Engineer: A tryptophan sits in a helix at this site on the bacterial bacteriocin-protection protein, near an exposed strand. Here are the sequences.

Target: MQQIYLKTRGQWRKWLAENHDRNTGIWLVFYKKETGVPTLEYDDVIEEALCFGWVDSIIKKLDENRYIRKLTPRKDDSKWSATNIRRAEQLIQQGLMTKAGIKKIGAARKGGVYKPAKPPQVSIKMPAELERALRKNKQARNYFAHLAPSYQRHFIGWVVIAKRPETRSKRIKESIQLLAQGKKLGLK

Starting binder: SRERRRLRRLIRRLLRILDDDDEDGAEANRLIEEIIDIYAAMGGGEDIVIENADELKDFLRRVLREQ

Co-folded model of the target and the binder:
């Protein structure tokens, strides 16, 4: 099994692009930080490997200054760590994942070994002033609490997007008035 | 991708609306909801909590640069 030393993430990606479908595995060579020798970062190595459907495994000491990691094509039924699932999801979002990587993910999903956690959500936080206004008006507060989340977000978003303080205050007052009347924002 | 192109189009539309408080708040809310849904489906990054218009604009501009 070949030993390969590469200096940059781009060199590693190029090697994988040219070799991922015709090679059964390699040893990547790493230098310890104190040597000052240019060395791939582990996260960069794993991210590119995932892009092409490869995985790391065994680490071996080579000498006092070097160690090697085994990189191989991922078997279709191999287990996926939560960390590598998160990495793969990020790589898909970044547009770095290749067809080879997607194929391995597809096989893993079909086999039940790739179950991504729900992705983190972007949320619009209830402004403190709106929250205080709701506390002061029981009828508005009760209606708001029983709205479906999408309608709640309409009111919150409308207040949040106000650029000027006077617009924000006006929208808070109008929101409380509508809510106290049992009305949704879309009725404006 | 088609999803990436759609996301960029929606973000650009929302940024124009956010430049003026006199713009239609209902369209802005629809765009926010759709952008967040697409971003989450694409495996968007860290949890982000947006508290004001400036933070929303910063988020939208960052996502636009990343796409």

Analyst: Every structure and binding effect here is a computational judgment of a modelled interface, not a measurement. That tryptophan is W158. Residues numbered above 67 are the target's; the lower numbers we discuss are the binder's. Initially, the binder's second helix lies against R153, H154 and W158, while its strand pairs with S123 and K125.

Engineer: Before I order A to S at position 40, does it hurt binding?

Analyst: No, the prediction is essentially neutral. In the second helix, serine adds a hydrogen bond to the P120 backbone where alanine had no lasting contact, perhaps only replacing a bond to water. Alanine stays.

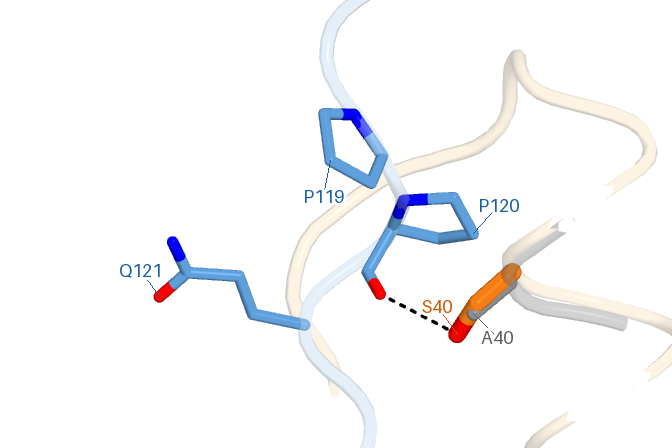
A to S at position 40 near P119, P120 and Q121, with old side chains gray, new ones orange and target residues blue. Here and below, any dashes link polar atoms that lie close in one sampled model; the description keeps to bonds found in a majority of the models.

Engineer: With N to L at position 29 and E to D at position 33, would binding stay the same?

Analyst: No, it is predicted to increase. On that helix, leucine trades asparagine's backbone hydrogen bonds for contact with H154, G157, W158 and L187, a largely nonpolar patch. Aspartate keeps the R153 salt bridge and adds a hydrogen bond to H154. Either could contribute, and both enter the working design.

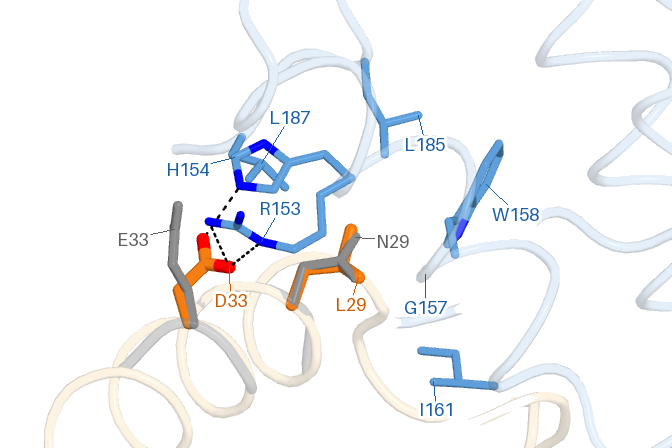
N to L at position 29 and E to D at position 33, near R153, H154, W158 and L187.

Engineer: Does it bind better with I to Y at position 36 and I to P at position 50?

Analyst: No, far worse in the prediction, with no reliable placement of the binder. I36 rested against V122, and I50 paired with S123 and K125. Proline lacks the amide hydrogen used in strand pairing, and tyrosine may crowd the helix, but I cannot separate their effects.

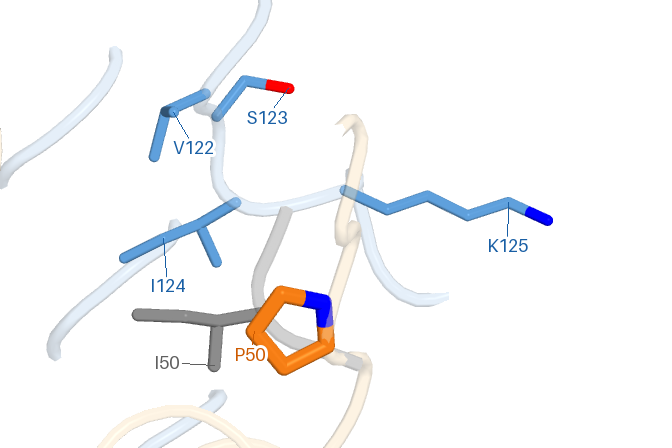
I to P at position 50, beside target residues V122 to K125.

Engineer: Is the variant with A to S at position 26 and I to V at position 50 a poorer binder?

Analyst: No, a better one, as modelled. Alanine only grazed L187; serine, early in the second helix, contacts L187 and K188 and hydrogen-bonds to the K188 backbone. Valine preserves the strand pairing and I124 contact. The new bond may explain the gain, though neither swap is isolated. Both are kept.

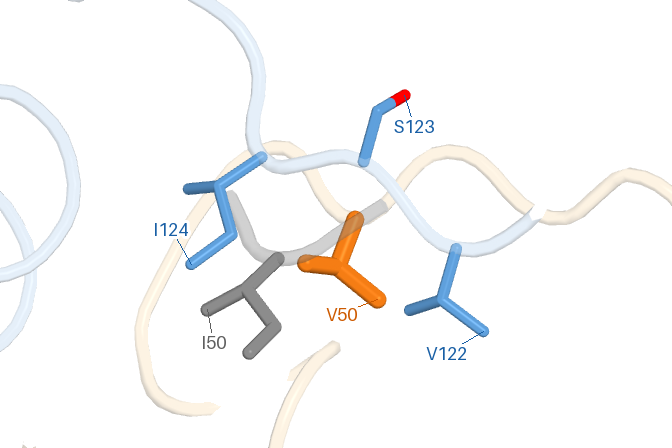
I to V at position 50, beside V122, S123 and I124.

Engineer: Would L back to N at position 29 make binding worse or better?

Analyst: Much worse, by prediction. Asparagine bonds to the H154 backbone and still touches L187, but loses G157 and W158, and S26 loses its K188 bond. This lone swap suggests that the patch favors a hydrophobic side chain. Leucine stays.

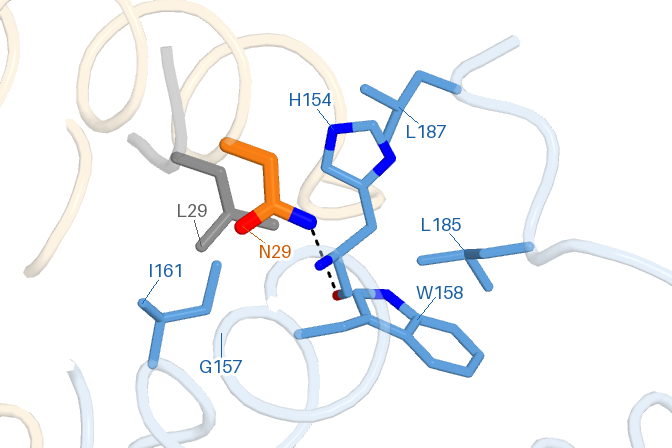
L to N at position 29, among H154, G157, W158 and L187.

Engineer: Does D to E at position 24 hurt?

Analyst: Yes, predicted binding suffers. Aspartate, in the loop before the second helix, makes a backbone hydrogen bond with W158; glutamate holds no lasting contact. The charge is unchanged, so length probably matters.

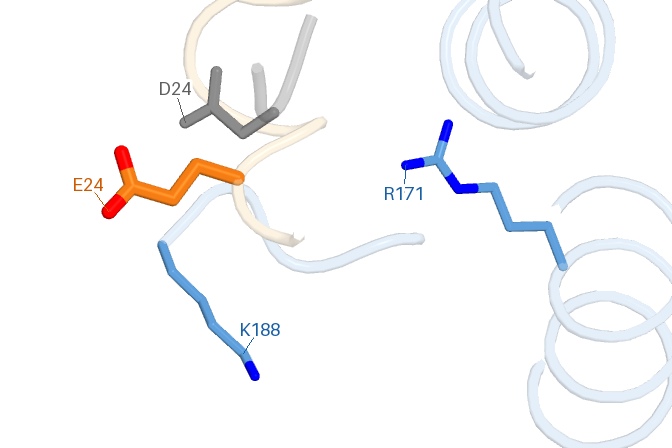
D to E at position 24, near R171 and K188.

Engineer: Would binding be unchanged with S to R at position 26 and R to L at position 30?

Analyst: Yes, it is expected to stay about level. Both positions lose their bonds to the K188 backbone but keep touching L187. Arginine at 26 gains an E174 salt bridge and a G186 backbone bond, which may compensate. Neither swap is kept.

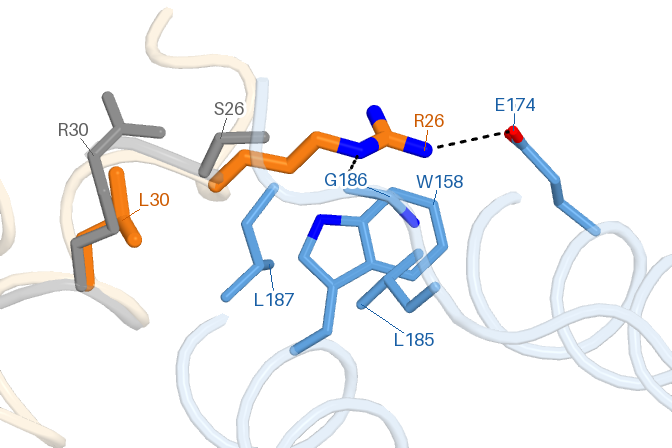
S to R at position 26 and R to L at position 30, near E174, G186 and L187.

Engineer: Is binding better with A to G at position 40 and G to E at position 45?

Analyst: No, it is computed to be about the same. Position 40 only brushes the target either way, and glutamate, in the loop before the binder's strand, loses glycine's faint Q121 contact. Little seems at stake, and the working design stands.

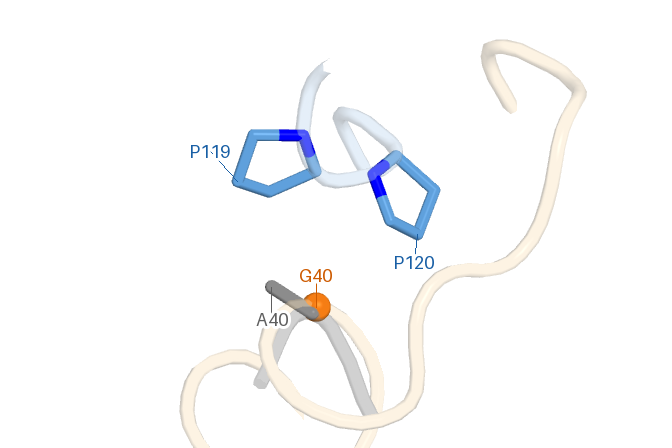
A to G at position 40, near P119 and P120.

Engineer: Does I to E at position 36 give a poorer binder?

Analyst: Yes, far poorer in the model. Isoleucine lay against P120, V122 and R153. Glutamate forms a salt bridge with R153 but gives up the nonpolar contacts, and the binder shifts. Charge pairing apparently cannot replace that packing.

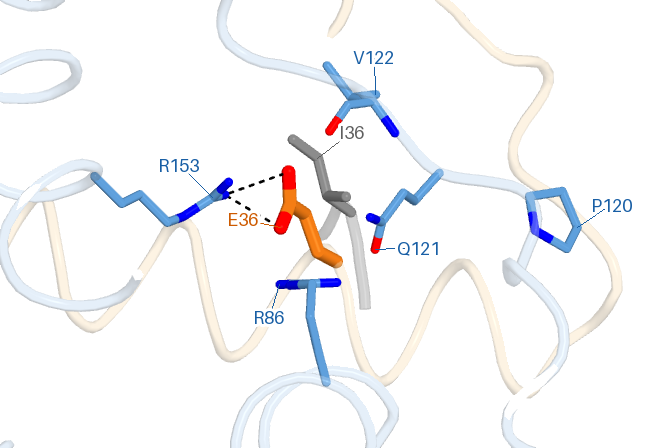
I to E at position 36, near P120, V122 and R153.

Engineer: Would I to V at position 48 make it worse or better?

Analyst: Better, the prediction says. Both residues pair with Q121 and S123 through the strand backbone. Elsewhere, D24 gains contact with K188 and Y39 with P120. The smaller side chain may let the binder settle, though its own contacts don't explain the gain. Valine joins the working design.

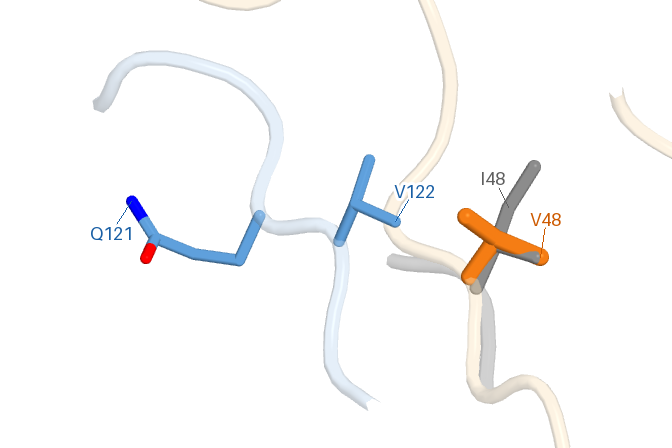
I to V at position 48, beside Q121 and V122.

Engineer: Before ordering D to S at position 24 with G to A at position 25, should I expect harm?

Analyst: Yes, modelled binding drops. Serine loses aspartate's W158 bond and K188 salt bridge. Alanine touches L187, whereas glycine skimmed W158, I161 and R171. Lost charge or a crowded loop could be responsible.

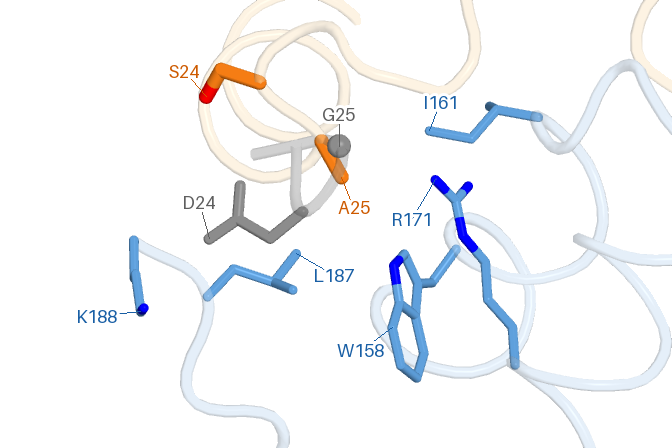
D to S at position 24 and G to A at position 25, near W158, L187 and K188.

Engineer: If A to M at position 40 were the only difference, would binding hold level?

Analyst: No, it is predicted to fall sharply. Like alanine, methionine just grazes P119 and P120, now also Q121, so the contacts don't explain it. Since serine and glycine were tolerated, I suspect limited room.

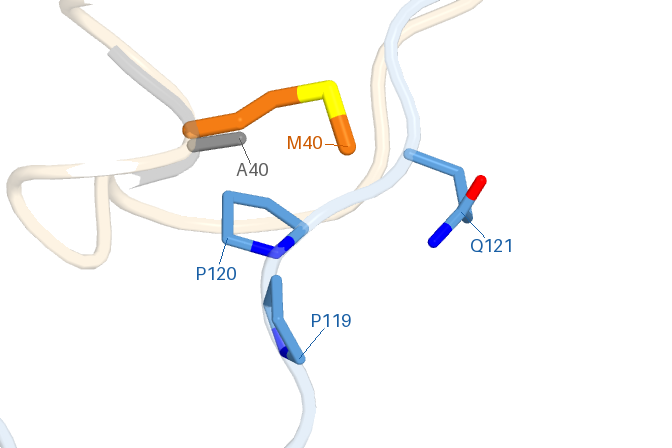
A to M at position 40, near P119, P120 and Q121.

Engineer: Does it bind better with G to N at position 45 and D to Q at position 54?

Analyst: No, the computed result is far worse. Position 45 loses a faint P120 contact, and position 54, in the third helix, has no stable target contact either way. D24 and S26 lose packing against distant K188, but the cause is unclear.

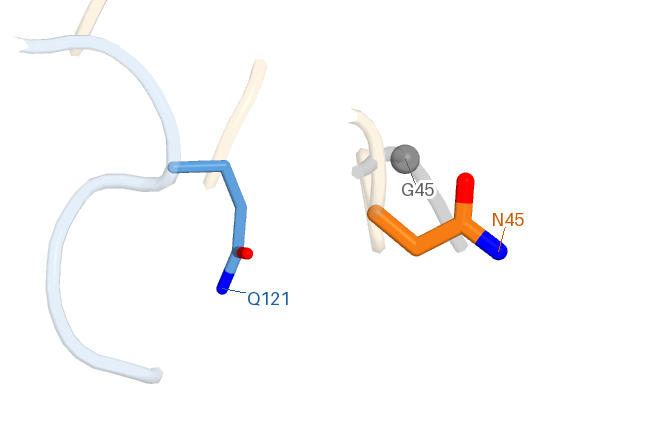
G to N at position 45, near Q121.

Engineer: Is the variant with G to I at position 25 poorer?

Analyst: Yes, predicted to be much poorer. Isoleucine presses against W158, I161 and R171, which glycine only skimmed, but D24 loses its W158 bond and R30 its K188 bond. The added bulk probably displaces useful neighbors.

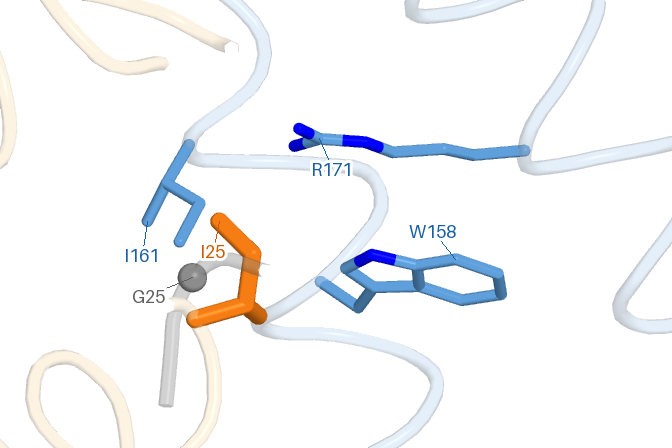
G to I at position 25, against W158, I161 and R171.

Engineer: And G to A at position 25 with G to N at position 45: worse or better?

Analyst: Far worse, as modelled. Alanine makes the same light contacts as glycine, and asparagine loses touch with P120. The bonds from D24 to W158 and D33 to H154 disappear. Each swap also appeared in an earlier losing pair, so both are suspect, though neither is isolated.

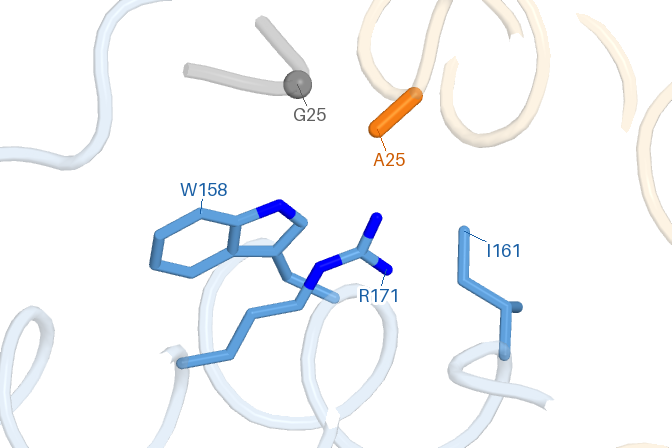
G to A at position 25, near W158, I161 and R171.

Engineer: Does Y to W at position 39 hurt binding?

Analyst: Yes, it is expected to suffer. Both rings, late in the second helix, lie against P120 and V122, but with tryptophan the contacts from D24 to K188 and S26 to L187 loosen. The larger ring may nudge the helix.

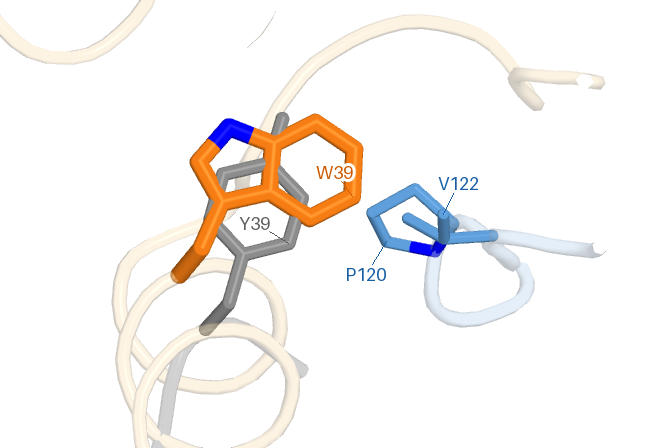
Y to W at position 39, against P120 and V122.

Engineer: Which design comes out best, then?

Analyst: The working design from step 10, carrying S26, L29, D33, V48 and V50. It is predicted to bind far better than the start, with a confidently modelled interface.

Final binder: SRERRRLRRLIRRLLRILDDDDEDGSEALRLIDEIIDIYAAMGGGEDVVVENADELKDFLRRVLREQ

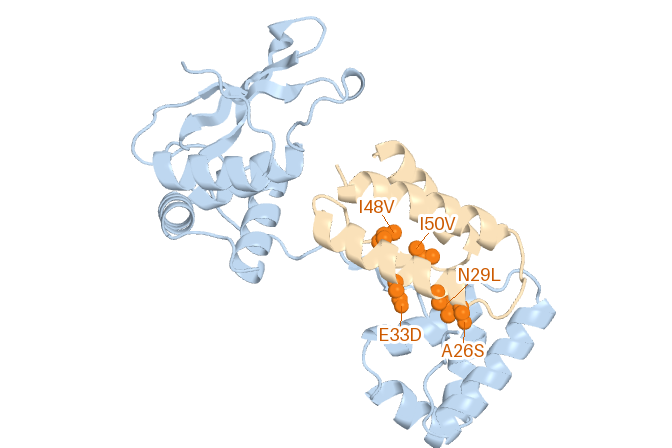
The final complex, with the target pale blue, the binder pale orange and changed side chains as orange spheres.

Engineer: What does this target want from a binder?

Analyst: The predictions favor hydrophobic leucine at 29 against W158 and L187, with isoleucine at 36 and tyrosine at 39 near V122. They favor valines at 48 and 50, in a strand paired with Q121, S123 and K125. Around these sit polar anchors: D21 at R164, D24 and S26 at K188, and D33 at R153 and H154.

They favor keeping glycine at 25, a small residue at 40 and aspartate at 24. They argue against asparagine at 29, glutamate at 36 and a larger ring at 39, and less certainly against proline at 50 or asparagine at 45.